# Reading a minibinder interface on glutamine cyclotransferase

A glutamate sits among the hydrophobic side chains of this site, a negative charge on a surface built largely from strands. It belongs to the target, a bacterial glutamine cyclotransferase, and faces a 65-residue minibinder.

Target sequence: MAPSSGKMFHSIDVTANAGTAFDGRYLYQIAGDRINKIDPQNGAIVGTIPAPTDSDNSGLAWGEGSLWVGEYRERKIHQIDPQTGKVLRTLTSDRFVTGVTWVEGQLWHGTWEGDASDLRHVDPSTGEVIERIEMPAGMGVSGLESDGGDRFFCGGGDSGKVRAVRRKRSGAGAA

Starting binder sequence: MKEAIVKIIDKNNKLRTFAVDLSDDGKKITVEDDALVVVKFFVGGKFKHTIKRVEKGKTFKIELE

Predicted complex (target, then binder):
Amino acid sequence: MAPSSGKMFHSIDVTANAGTAFDGRYLYQIAGDRINKIDPQNGAIVGTIPAPTDSDNSGLAWGEGSLWVGEYRERKIHQIDPQTGKVLRTLTSDRFVTGVTWVEGQLWHGTWEGDASDLRHVDPSTGEVIERIEMPAGMGVSGLESDGGDRFFCGGGDSGKVRAVRRKRSGAGAA
Amino acid sequence: MKEAIVKIIDKNNKLRTFAVDLSDDGKKITVEDDALVVVKFFVGGKFKHTIKRVEKGKTFKIELE
């Protein structure tokens, strides 16, 4: 289907739990087994690097000069070099990893495994959980974005809803 | 009713991120300046996103299948 506006640059189908990240100049997009680097000023793909996995990449975030990619079923978050795709560090989660975001110097990610889901602030060097917001049983967290302030937006699993959640460190409530 | 997350990168490389409700006819968004727009949908346990560049003053429509 053609878009309703002027030029059409990109329309890409992605796997579930697909992520995007913005480094202040370029947009990064998980596209299957690759991460595309996109110039937002013209919509062109200006580079491509390998993603950490063929088909299990979930969230994508930019922080500390690196891309951070969730690996859903293996319960991992990979820090990767944005120029090469080389995995620099891997953090471990005790649940499936969904969305990943950076906000105000903090690495956050979602989890959704079985009946359990939460949002977590983790130490980017160790993976230690510093803080979590546990969601009620039966909910889901199927993606995670930050507005750059005290609010997260996350997918609601199978509901098709988006949930807004405040961080307590910026005056937002916490679990 | 379904919902989506919208990310807009303007000509000055400023990112805005917000959620929208999708009506039966979808959601109309007009950009005040040239922008790259990312829309993320959460449908049936699957994720889709669309990336489009939209010209100043033009309107684009977000809709589910």

All structures here are models, and every effect on binding is an estimate that no experiment has checked.

The glutamate is target E145, which pairs with binder K7 and K40. Binder I5 lies against target E145, F153 and V162, while binder I9 covers target F22, L27 and P40. Each step makes substitutions in the running best, initially the starting binder.

## Step 1: Binder positions 52 and 53

Swapping in K52->M and R53->V is predicted to leave binding about the same. R53 hydrogen-bonds to the backbone of target Q41 and touches N42; valine keeps only the N42 contact. Position 52, previously without a steady partner, now grazes target H10. The arginine's bond seems dispensable, and the starting binder remains the running best.

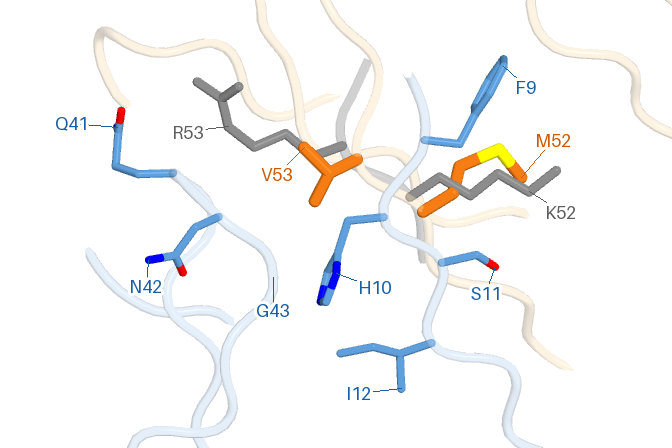
R53->V and K52->M near target H10, Q41 and N42, with old side chains gray, new ones orange and target residues blue. In every panel, a dashed line is a polar contact in that particular model; only those that persist from model to model count as bonds in the text.

## Step 2: Binder positions 13, 15 and 36

Relative to the running best, the variant with N13->P, L15->E and L36->F is predicted to bind worse. The binder adopts a different pose: P13 meets target Y72 and W112, and F36 lies near target F153 instead of L27 and P40. Originally N13 and L15 both cover target F22, so a strand-disrupting proline and a new charge may spoil that patch. None is kept.

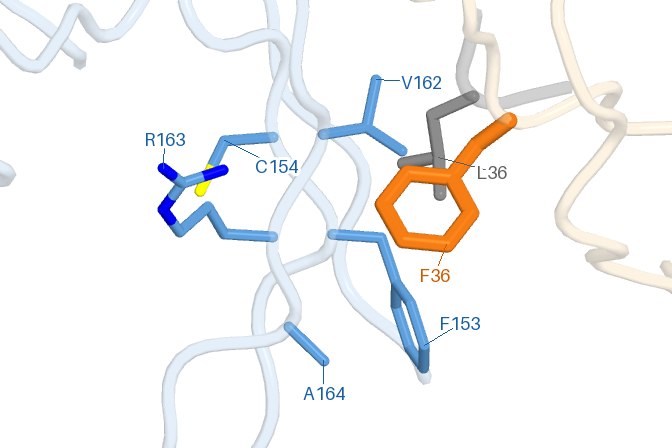
L36->F near target F153, V162 and R163, with the old binder laid onto the new pose.

## Step 3: Binder positions 9 and 51

For I9->L with I51->S, the computed call is much weaker binding. Both isoleucines touch target L27. Leucine retains F22 and P40 but misses L27, and the small, polar serine has no steady partner. Binder L36 also leaves L27, and K7 loses its bond to the target T20 backbone. Uncovering a hydrophobic patch plausibly contributes, and the pair is discarded.

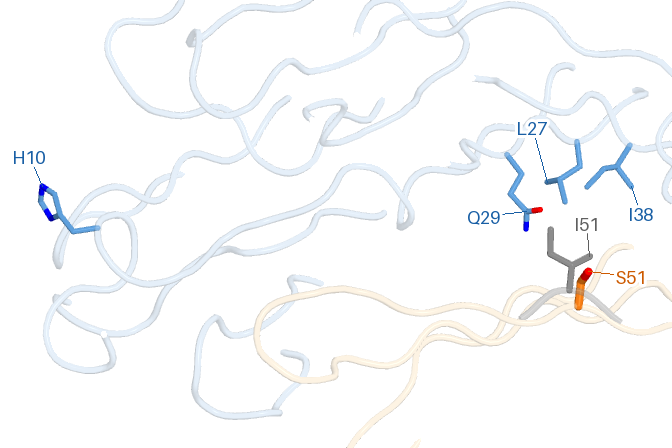
I51->S beside target L27, Q29 and I38.

## Step 4: Binder positions 15 and 19

Modeled here are L15->Y and A19->Y, which are expected to impair binding severely. The tyrosines keep the old partners, target F22 and F153 respectively. Elsewhere, binder K2 and E3 lose contacts with target G160, and K7 loses its T20 backbone bond. The bulky rings may nudge the first strand out of place. Neither carries forward.

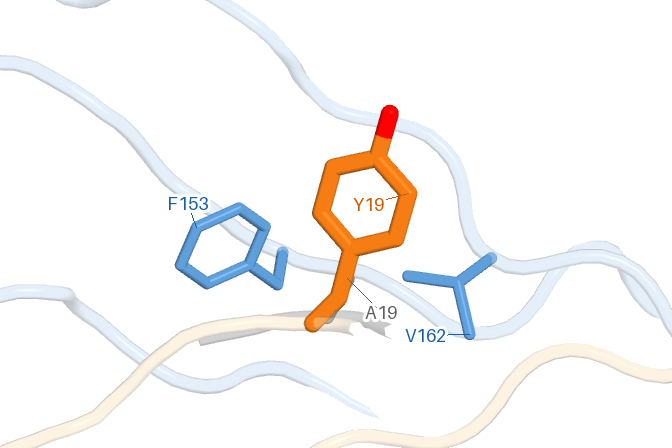
A19->Y next to target F153 and V162.

## Step 5: Binder positions 5, 11 and 60

The I5->F, K11->P and F60->L variant is expected to be less able to bind. F5 adds target C154 and G155 to the isoleucine's partners, but the pose shifts and binder K2, T17 and H49 lose contacts. P11 preserves the backbone bond to target Q41, and position 60 stays off the interface. The larger ring may crowd its site, though it is not tested alone. The running best stands.

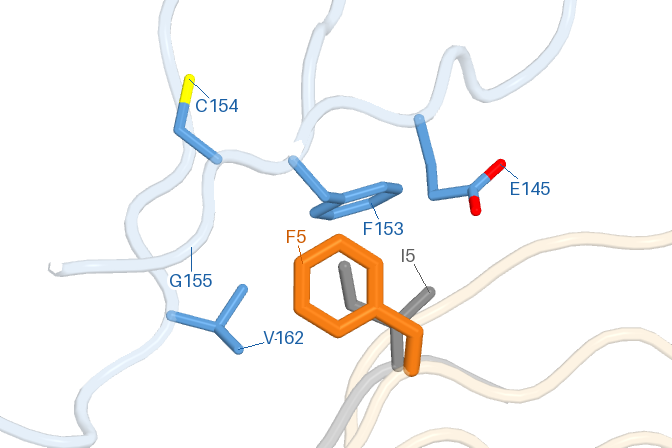
I5->F among target E145, F153, G155 and V162.

## Step 6: Binder positions 13 and 60

Introducing N13->L and F60->V should, by the model, give an equally good binder. Leucine cannot make the asparagine's hydrogen bond to target Q41, but it rests against Q41, F22 and R25, perhaps compensating through packing. Position 60 still has no steady target contact. Neither substitution is adopted.

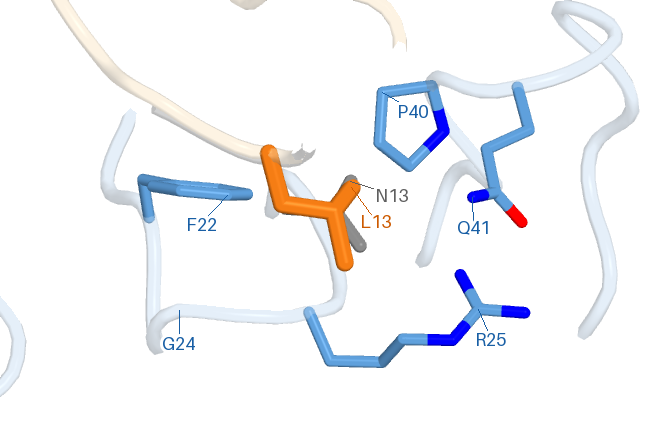
N13->L beside target F22, R25 and Q41.

## Step 7: Binder positions 2, 4 and 36

Against the running best, K2->E, A4->S and L36->I are predicted to weaken binding. E2 only brushes target G160, where lysine made firmer contact, and position 4 remains marginal to target V162. I36 keeps target P40 but loses L27. That loss also occurs in step 1 without a predicted penalty, so the contacts give no clear explanation. The set is dropped.

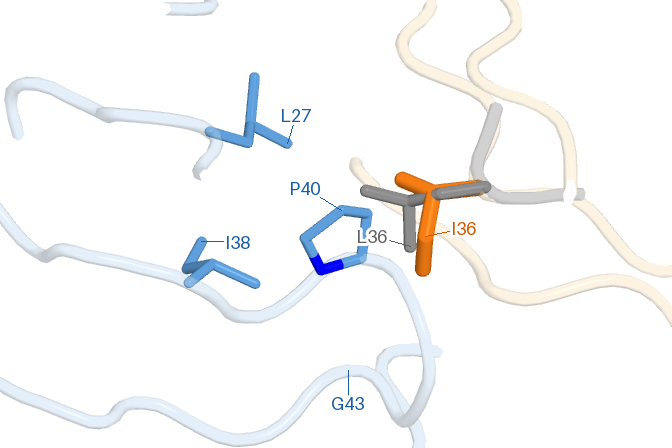
L36->I near target L27 and P40.

## Step 8: Binder positions 9, 38 and 42

The prediction for I9->V, V38->Q and F42->I is weakened binding. Positions 9 and 38 both let go of target L27, as does binder I51, while Q38 hydrogen-bonds to target T20. I42 keeps target G155 and trades S142 and V162 for G160. As in step 3, lost cover over L27 is a plausible cause, and nothing is retained.

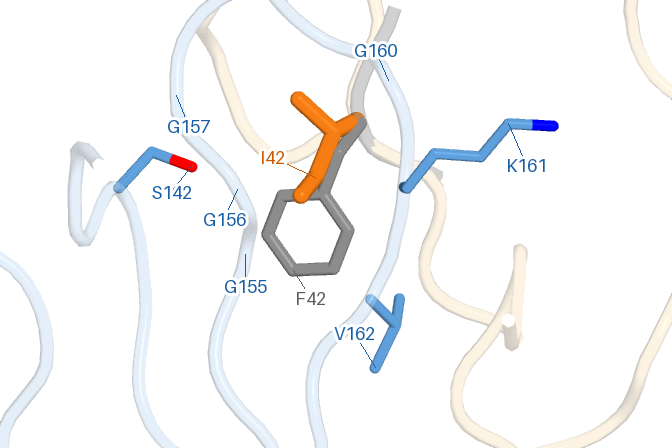
F42->I near target S142, G155, G160 and V162.

## Step 9: Binder positions 3 and 51

This model carries E3->R and I51->M, which appear to leave predicted binding essentially unaffected. R3 keeps the hydrogen bond to the target V162 backbone but loses G160 and K161. M51 holds target L27 and Q29, reaches I38 and forms a backbone bond with F9. Unlike serine, methionine seems long and nonpolar enough for this spot. The running best is unchanged.

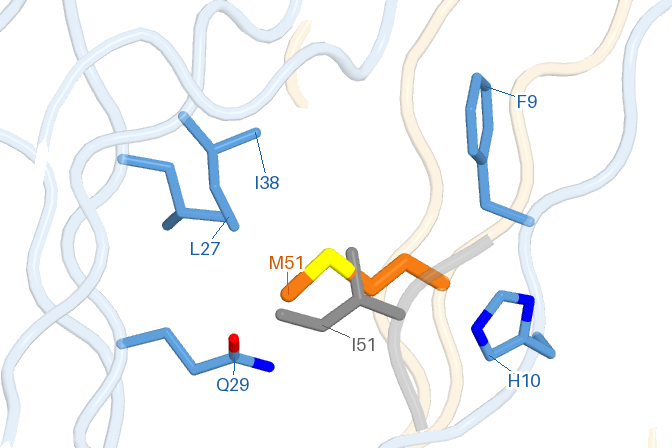
I51->M with target F9, L27, Q29 and I38.

## Step 10: Binder positions 47, 50 and 54

The F47->I, T50->M and V54->I variant is predicted to bind about as well. F47 leans on target N17 and S142, which isoleucine merely skims. I54 picks up target M8, and position 50 has no steady partner either way. The aromatic ring at 47 looks optional, but these substitutions are not kept.

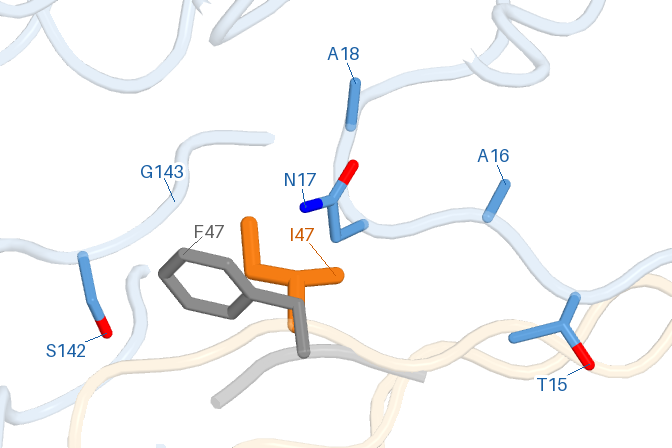
F47->I near target N17, A18 and S142.

## Step 11: Binder positions 18, 19 and 42

Swapping in F18->Y, A19->P and F42->L is expected to yield a comparable binder. Position 18 still grazes target F153, and P19 touches it as alanine does. L42 keeps target G155 while moving from S142 and V162 to G160 and K161. Binder E3 loses its backbone bond to G160 but gains a salt bridge with K161. These exchanges may cancel, and the starting binder stays.

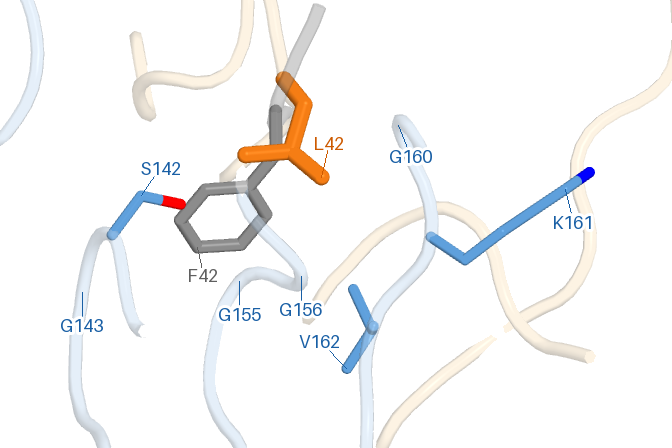
F42->L beside target G155, G160 and K161.

## Step 12: Binder positions 19, 47 and 52

Relative to the running best, the variant with A19->R, F47->E and K52->M is predicted to bind better. Alanine touches only target F153; arginine also reaches V162 and hydrogen-bonds to its backbone. E47 trades target N17 and S142 for A18, although its charge sits near the like charge of E145. M52 brushes target F9. The arginine's reach is an attractive explanation, but this step cannot isolate it. All three enter the running best.

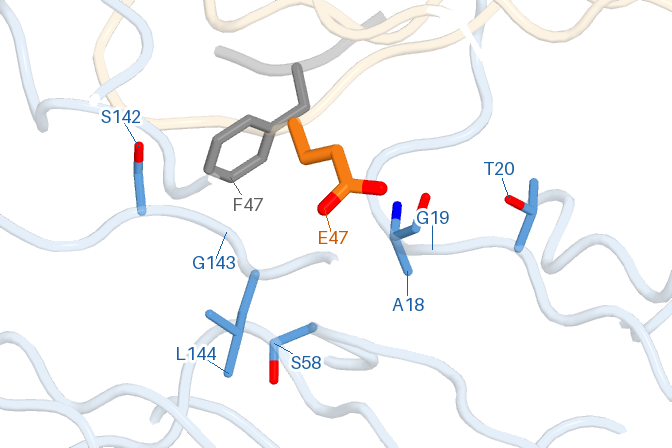
F47->E near target A18, T20 and S142.

## Step 13: Binder positions 3 and 64

For E3->S with L64->Y, the computed call is improved binding. Serine preserves the hydrogen bonds to the target G160 and V162 backbones while giving up packing against K161 and V162. L64 has no steady partner, whereas tyrosine settles against target G160. Glycine leaves its backbone exposed to a flat ring, which may help, though either substitution could be responsible. Both carry forward.

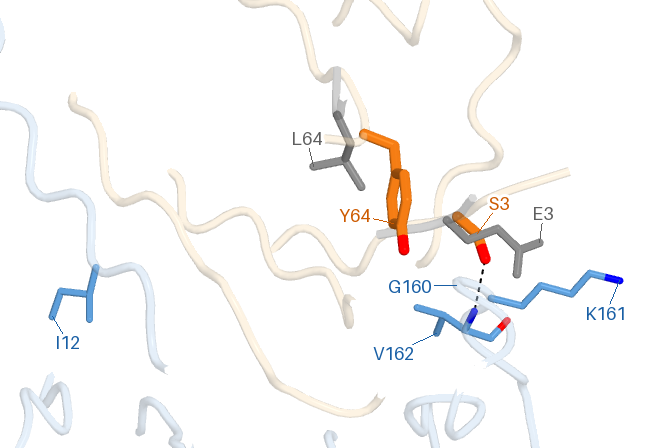
E3->S and L64->Y around target G160, K161 and V162.

## Step 14: Binder positions 19, 26 and 49

The model with R19->A, G26->K and H49->S is expected to bind less well. A19 keeps target F153 but loses V162. S49 still hydrogen-bonds to target Q29, yet the backbone bond to I12 disappears, as does binder K48's contact with target D13. Position 26 has no steady target contact. Shortening either 19 or 49 could account for the decline, and the running best holds.

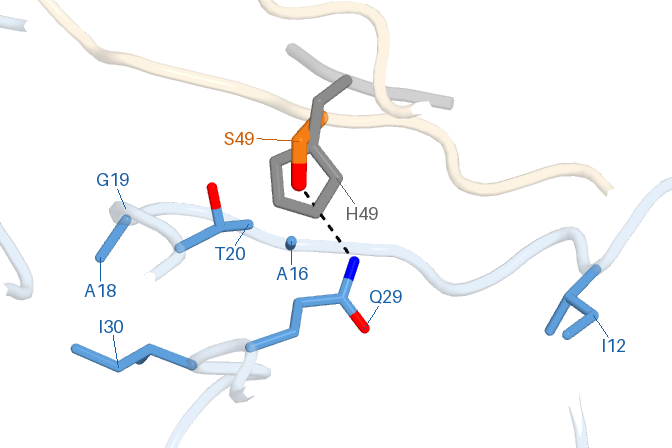
H49->S near target I12, T20 and Q29.

## Step 15: Binder positions 19 and 40

The R19->K and K40->I variant is computed to be about as able to bind. K19 spans target F153 and V162 without arginine's hydrogen bond, suggesting that reach matters more than that bond. I40 still touches target E145 but gives up the salt bridge and the contacts with T20. Binder K7 remains paired with E145, which may suffice. Neither substitution is adopted.

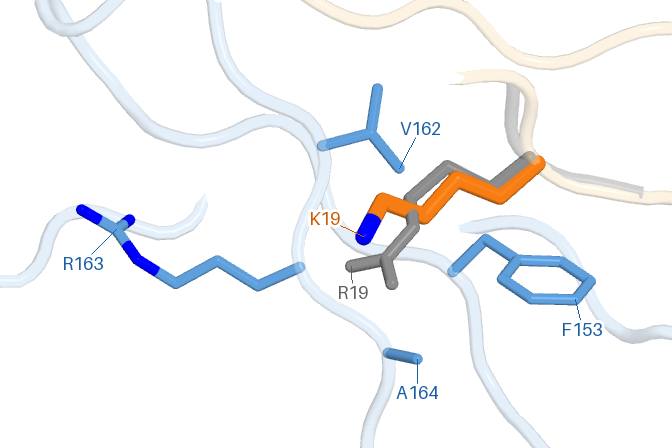
R19->K alongside target F153 and V162.

## Step 16: Binder positions 1 and 7

Introducing M1->F and K7->Y is predicted to leave a weaker binder. Position 1 only skims target K161 in either form. K7 forms a salt bridge with target E145 and hydrogen-bonds to both the side chain and backbone of T20. Neutral tyrosine hydrogen-bonds to E145 but loses the salt bridge and both T20 bonds, making it the likelier cause. Both are set aside.

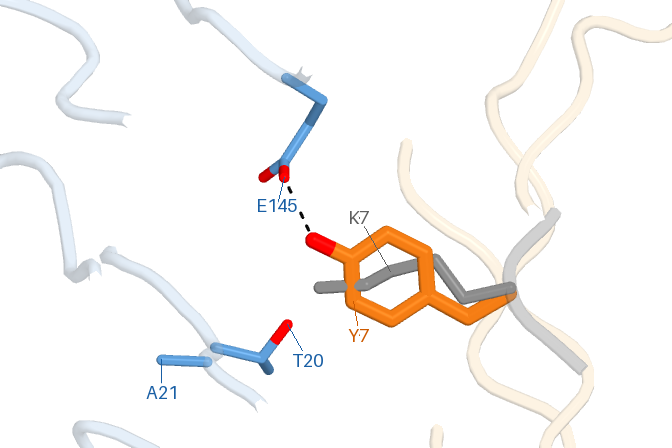
K7->Y with target T20, A21 and E145.

## What this target wants from a binder

The overall best is the step 13 design, carrying E3->S, A19->R, F47->E, K52->M and L64->Y. Its interface is modeled with confidence, and it is predicted to bind better than the start.

Final binder sequence: MKSAIVKIIDKNNKLRTFRVDLSDDGKKITVEDDALVVVKFFVGGKEKHTIMRVEKGKTFKIEYE

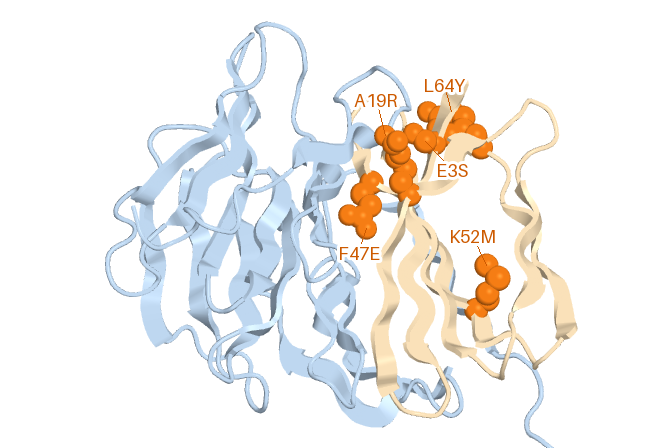
The whole final complex, with the target pale blue, the binder pale orange and side chains that differ from the start as orange spheres.

The predictions favor a lysine at binder position 7 that engages both target E145 and T20; the neighboring K40 seems more negotiable. They also favor hydrophobic cover over target F22, L27 and P40, supplied by isoleucine at binder 9, leucine at 15 and 36, and isoleucine or methionine at 51.

Around target F153 and V162, the favored arrangement is binder I5 with a long arginine or lysine at 19. Nearby, serine at 3 bonds to the target backbone, tyrosine at 64 covers G160, and phenylalanine or leucine at 42 covers G155. Histidine at 49 holds target I12 and Q29.

The models argue against uncovering L27 with small or polar side chains, removing the charge at binder 7, adding aromatic bulk at 5, 15 or 19, and placing proline at 13 with glutamate at 15. Because substitutions always come in groups here, each position-specific preference remains an inference.